Substitutions in a minibinder against an Oscillospiraceae DUF3006 family protein

The target was a DUF3006 family protein from Oscillospiraceae, possibly a single domain of it.

Target sequence: MKTWVIDRFEGEYAVCEGEDGKMKDFAKVWLPSYAKEGDVLKEHDDGSFTVDLHETKARRERTRALFDSLVEK

Starting design: SEEEEEERAILLLMYIAVESPELREEAIEIVKKKLKEGSEEAKEMYEEVKKELEEAERARKSIDIERLERAEREKEVLKKIAEKLADWVKRKSQ

The two are predicted to dock like this:
Amino acid sequence: MKTWVIDRFEGEYAVCEGEDGKMKDFAKVWLPSYAKEGDVLKEHDDGSFTVDLHETKARRERTRALFDSLVEK
Amino acid sequence: SEEEEEERAILLLMYIAVESPELREEAIEIVKKKLKEGSEEAKEMYEEVKKELEEAERARKSIDIERLERAEREKEVLKKIAEKLADWVKRKSQ
């Protein structure tokens, strides 16, 4: 199982970053239709993709909290 | 000191821009503002990274570059900016 973060959507592709920092694109239709930039994707051994909603929420909340604390100064 | 806290905030915002696509553009604009409106040292730092900031914007907006190359180039330039800011913060803490 591999983990990716969606960096951006371009046309029919999602450009994603892996744990090793390498970028790869995937067909948008292979991803859940609700997938958004910044979501954590799991690529399963059978080639399917899911959004890890728990990890995505935790990541976004931590990053947003840090960001807000830095901007309010 | 307050100045050192602000410098660390600038660095951390740049790390957010590198790693968090959903906040990238906003984080970069705030980094630019803080450097331009900061201490004389911050303004000098702005001049040191100004070309890289412009390069990252061009890489992000280029319509003639393949999508993977565009994303990789932007990320590489943003990492270079973060490295320069990290060196700056380190010099101030010594």

All structures and binding outcomes here were computed, and none was measured.

Step 1 made P21L in a binder loop, where the proline lay against target D7. Predicted binding was lower. Leucine reached both D7 and R8, while binder E22 switched its salt bridge from target R59 to R64. The rigid proline may have held the loop in shape.

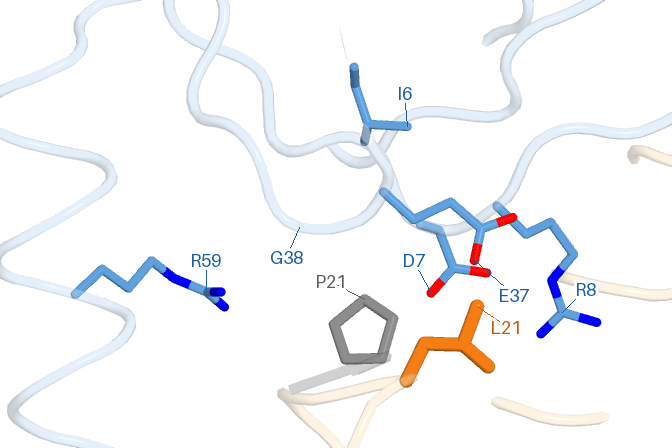
P21L near target D7, R8 and R59, with the old side chain gray, the new one orange and target residues blue. The close-ups each come from a single predicted structure, whose polar contacts are dashed; the text counts only contacts that most of the models share.

Step 2 made A86L in the binder's fourth helix, at a position with no steady target contact. Modeled binding rose, and this became the working design. Leucine made no steady contact either, so any benefit was presumably indirect, perhaps through the binder's own packing.

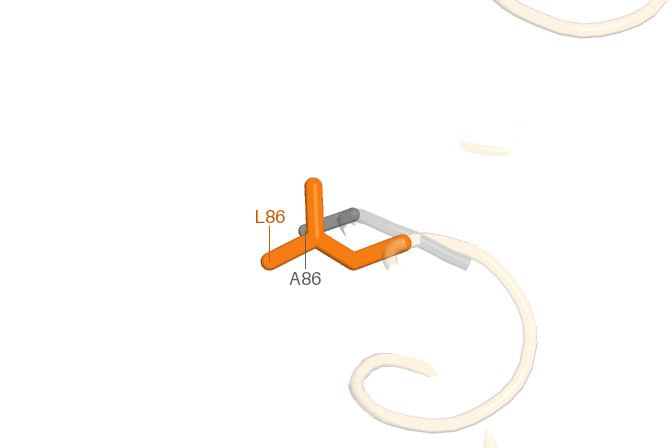
A86L, with no target residue close enough to draw.

Step 3 made A71W in the same helix, where alanine rested on target R8. It was predicted to be a large setback. Tryptophan touched R8 and V15, but its bulk probably kept the helix from settling against the target's strands.

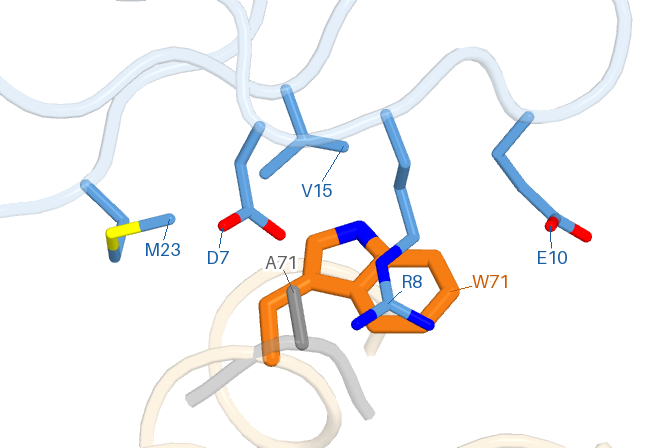
A71W beside target R8, V15 and M23.

Step 4 made L12W in the first helix, replacing a leucine that touched target L70. Modeling suggested that the binder lost affinity. Tryptophan found no partner beyond L70, and its flat ring may have fitted less neatly.

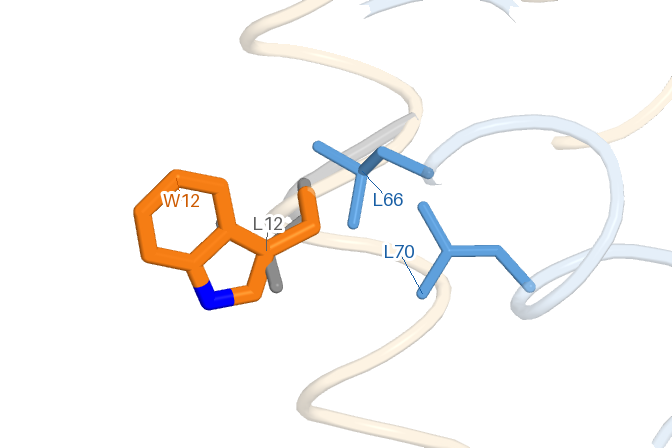
L12W with target L66 and L70.

Step 5 combined L13E and D87E. Binder L13 sat against target F67 and L70, while D87 had no lasting contact. The pair left a much weaker predicted binder. E13 kept both neighbors and E87 stayed off the target. A charge on a hydrophobic patch was the likelier cause, though the two substitutions were not separated.

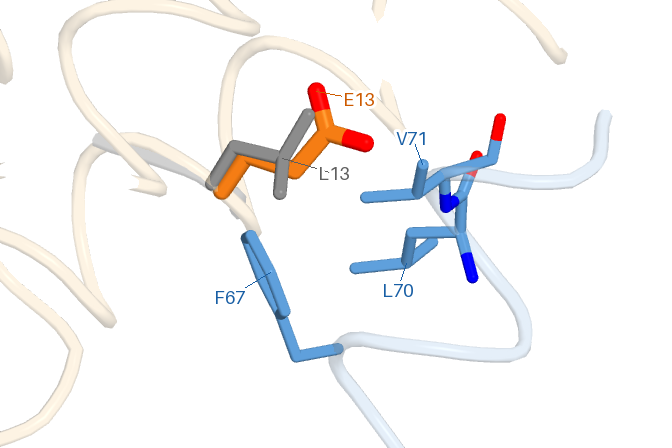
L13E with target F67, L70 and V71.

Step 6 made L12Q, again replacing the leucine beside target L70. Computed binding was lower. Glutamine also reached L70. Since both a larger ring and a polar side chain fared worse, the site seemed to prefer leucine's size and hydrophobicity together.

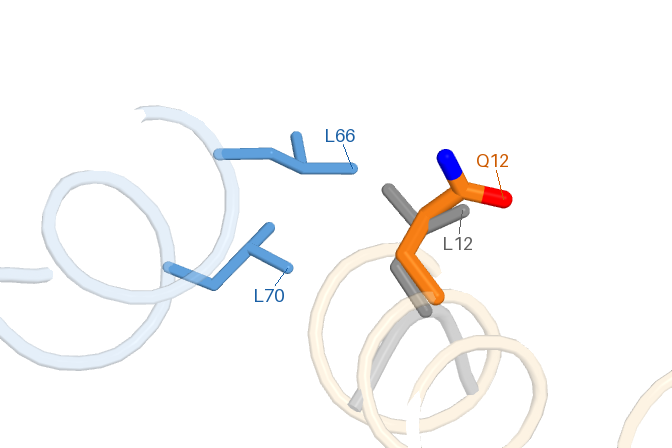
L12Q with target L66 and L70.

Step 7 combined E26D and R70V. E26, in the binder's second helix, lay against target F67, and R70, in the fourth, formed a salt bridge with target E10. Predicted binding dropped sharply. D26 still touched F67, but V70 lost the bridge and only grazed target R8. Either the shorter acid or the missing charge could have been responsible.

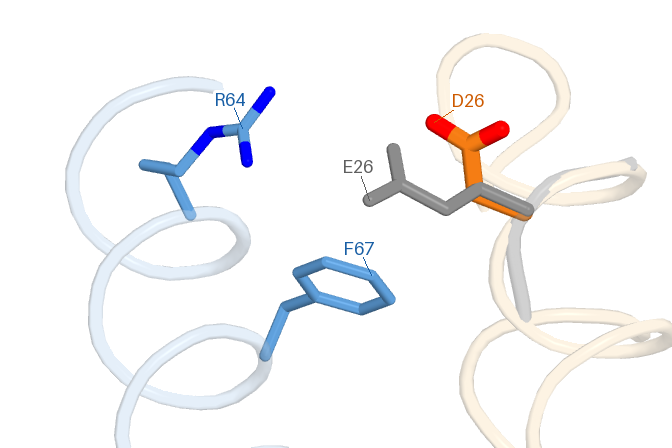
E26D with target R64 and F67.

Step 8 made I16M in the first helix, where isoleucine nestled against target L66 and F67. The prediction was a setback. Methionine kept both and added T63, but its flexible chain may have filled the space less firmly than branched isoleucine.

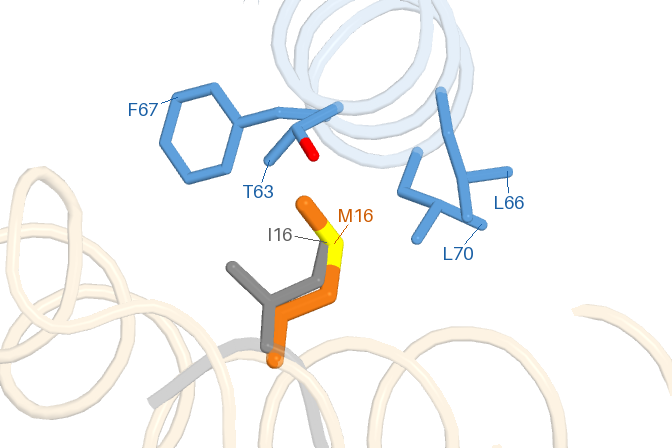
I16M among target T63, L66, F67 and L70.

Step 9 made L13A, replacing the leucine that spanned target F67 and L70. Modeling suggested a large loss of affinity. Alanine reached only L70, and binder I30 slipped from target V71 to L70. Together with step 5, this pointed to a need for a sizable hydrophobic side chain against F67.

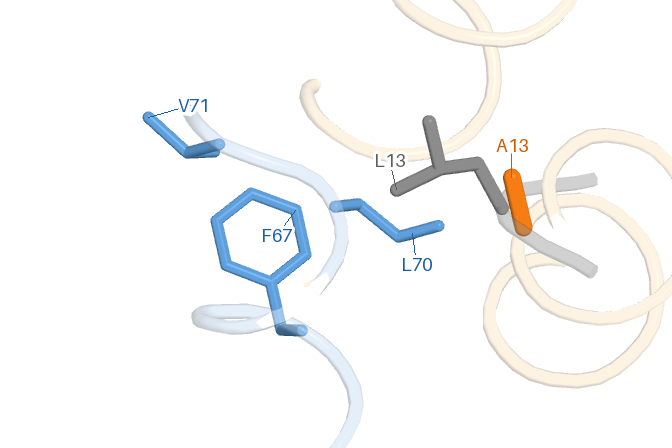
L13A with target F67, L70 and V71.

Step 10 made R24H in the second helix. The arginine formed a salt bridge with target D7, despite lying near the like charge of target R8. The swap was expected to leave a far weaker binder. Histidine held no steady contact, probably being too short and too weakly charged to pair with D7.

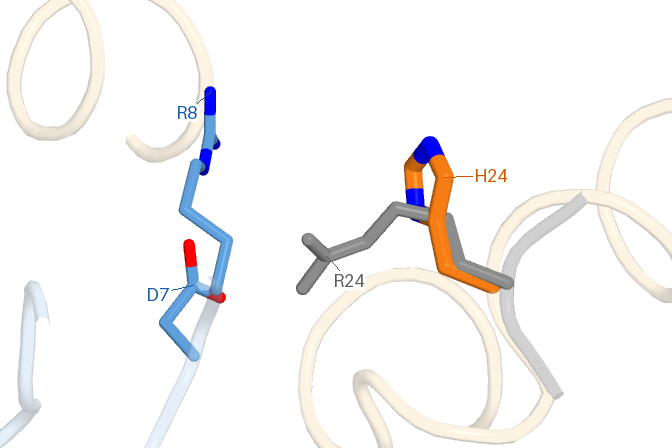
R24H with target D7 and R8.

Step 11 made E26G, replacing the glutamate that leaned on target F67. Predicted binding was much lower. Glycine hardly touched the ring, and it also tends to loosen helices. As in step 7, shortening this side chain accompanied a large loss, suggesting that its length mattered.

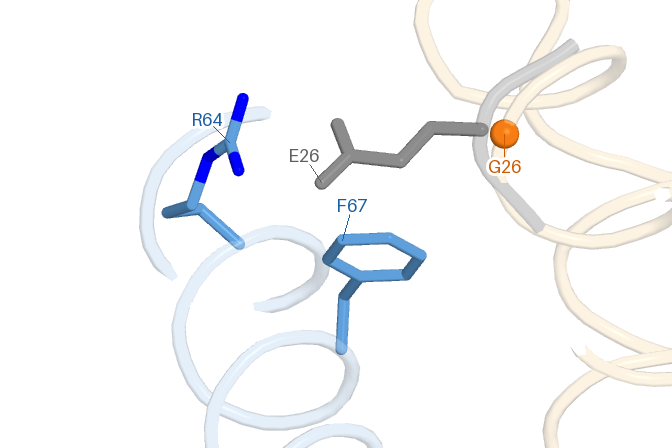
E26G with target R64 and F67.

Step 12 made L68T in the fourth helix, where leucine covered target M23 and K24. Modeled binding rose, and the substitution joined A86L in the working design. Threonine touched M23, K24 and D25. Binder A71 shifted from target R8 to M23, binder E72 gained a hydrogen bond to the M23 backbone, and binder K75 settled against target E17. The smaller side chain probably let the helix sit more snugly on the strand.

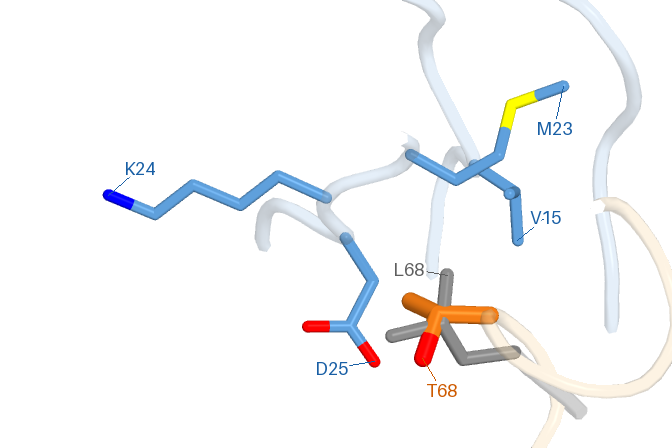
L68T with target V15, M23, K24 and D25.

Step 13 made T68F, replacing the threonine that lay along target M23, K24 and D25. It was a large predicted setback. Phenylalanine touched only M23, and binder R67 lost contact with target V15. The order of threonine, leucine and phenylalanine was consistent with a site that had little room.

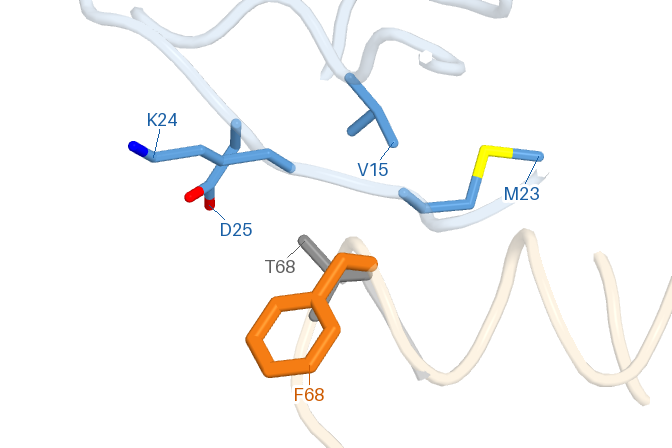
T68F with target V15, M23, K24 and D25.

Step 14 combined E52L in the third helix with I65L in a loop, neither position having a steady target contact. Modeling suggested that the binder gained affinity, and both entered the working design. The new leucines also stayed off the target, so contacts did not explain the gain, and neither could be credited alone.

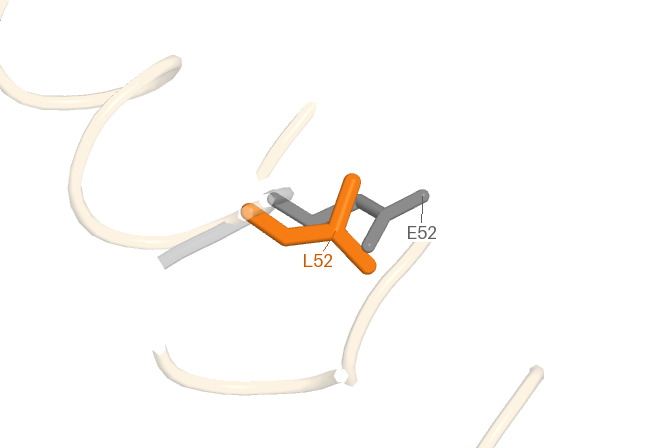
E52L, with no target residue within drawing range.

Step 15 made E72D, replacing the glutamate that touched target M23 and hydrogen-bonded to its backbone. The swap left an about equally good predicted binder and was not kept. Aspartate only brushed target G21 and M23, so the hydrogen bond appeared dispensable.

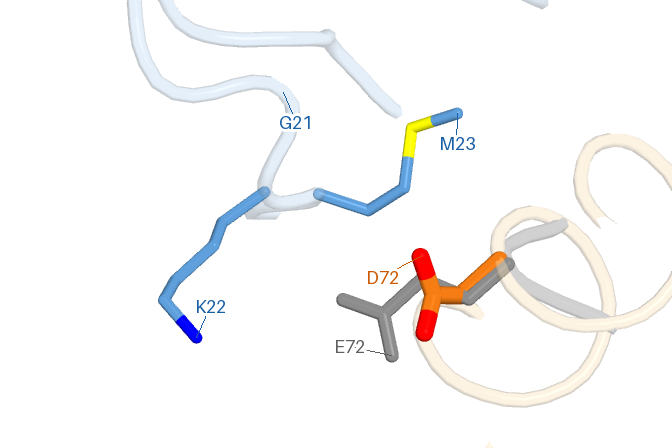
E72D with target G21, K22 and M23.

Step 16 made K34L in the second helix, where lysine just skimmed target L70. Computed binding was steady, and the working design kept lysine. Leucine made no lasting contact, as suited a position at the fringe of the interface.

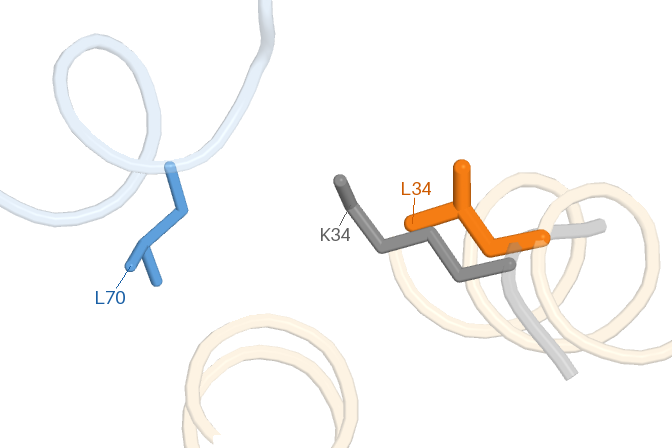
K34L with target L70.

Step 17 combined A9Q and R24H. Binder A9 touched target L70, and binder R24 paired with target D7. Predicted binding dropped. Q9 still met L70, while H24 again lost the salt bridge. That loss plausibly explained the result, given step 10, but the effect of A9Q itself remained unknown.

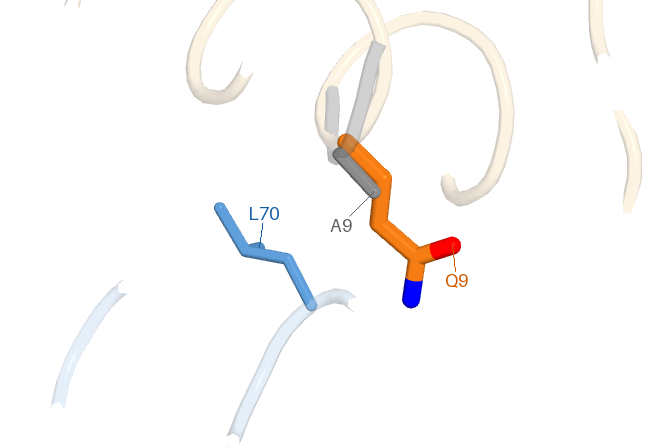
A9Q with target L70.

Step 18 made S20Y in the loop after the first helix, where serine lightly touched target R59 and T63. The model indicated a setback. Tyrosine pressed against both and hydrogen-bonded to T63, but binder E22 lost its salt bridge to target R59 and its contact with target R60. The ring seemed to displace more than it added.

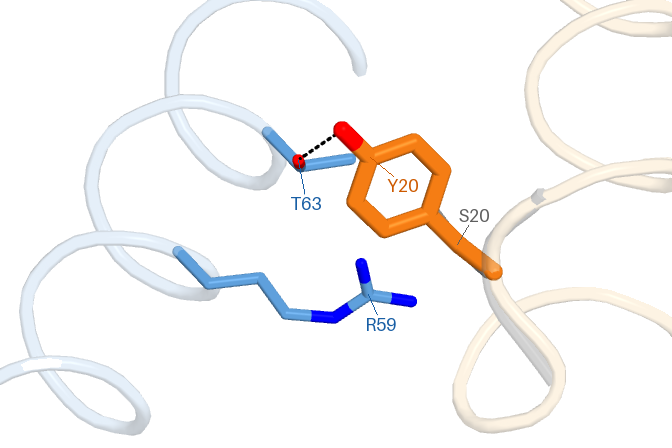
S20Y with target R59 and T63.

Step 19 made R67Y in the fourth helix. The arginine lay across target E10, Y13 and V15 and formed a salt bridge with D25. Modeling suggested that the binder retained its affinity, and the working design was unchanged. Tyrosine kept only E10 and Y13, while binder A71 regained target R8. Aromatic packing may have offset the lost bridge.

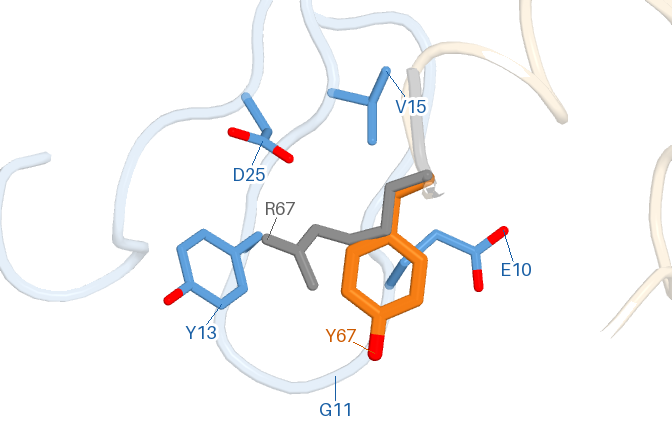
R67Y with target E10, Y13, V15 and D25.

The best design came from step 14 and carried E52L, I65L, L68T and A86L. It ranked far above the start in predicted binding, with a confidently modeled interface.

Final design: SEEEEEERAILLLMYIAVESPELREEAIEIVKKKLKEGSEEAKEMYEEVKKLLEEAERARKSIDLERTERAEREKEVLKKIAEKLLDWVKRKSQ

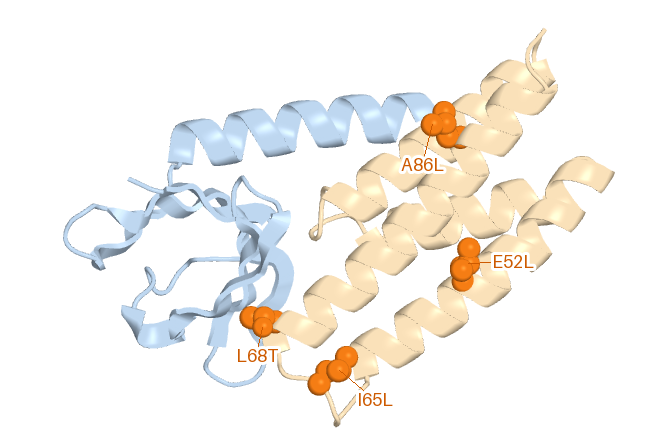
The final complex, with the target pale blue, the binder pale orange and side chains that differ from the start as orange spheres.

On the target's helical patch of L66, F67 and L70, the predictions favored aliphatic side chains: leucine at binder positions 12 and 13 and isoleucine at 16, with a full-length glutamate at 26 beside F67. Binder L23 and I30 also lay against F67 but were never varied. In the neighboring loop and the helix after it, they favored binder P21, a small residue at 20 that left E22 paired with target R59, and arginine at 24 to reach target D7.

Along the target's strands, the predictions favored small residues on the binder's fourth helix, threonine at 68 and alanine at 71. Binder R70, E74 and K75 complemented the charges of target E10, R8 and E17, though none was tested alone. Positions 34, 67 and 72 tolerated the substitutions tried, and some gains came from leucines away from the interface. The changes to avoid were large rings at 12, 20, 68 or 71, polar residues on the hydrophobic patch, and shorter side chains at 13, 24 or 26.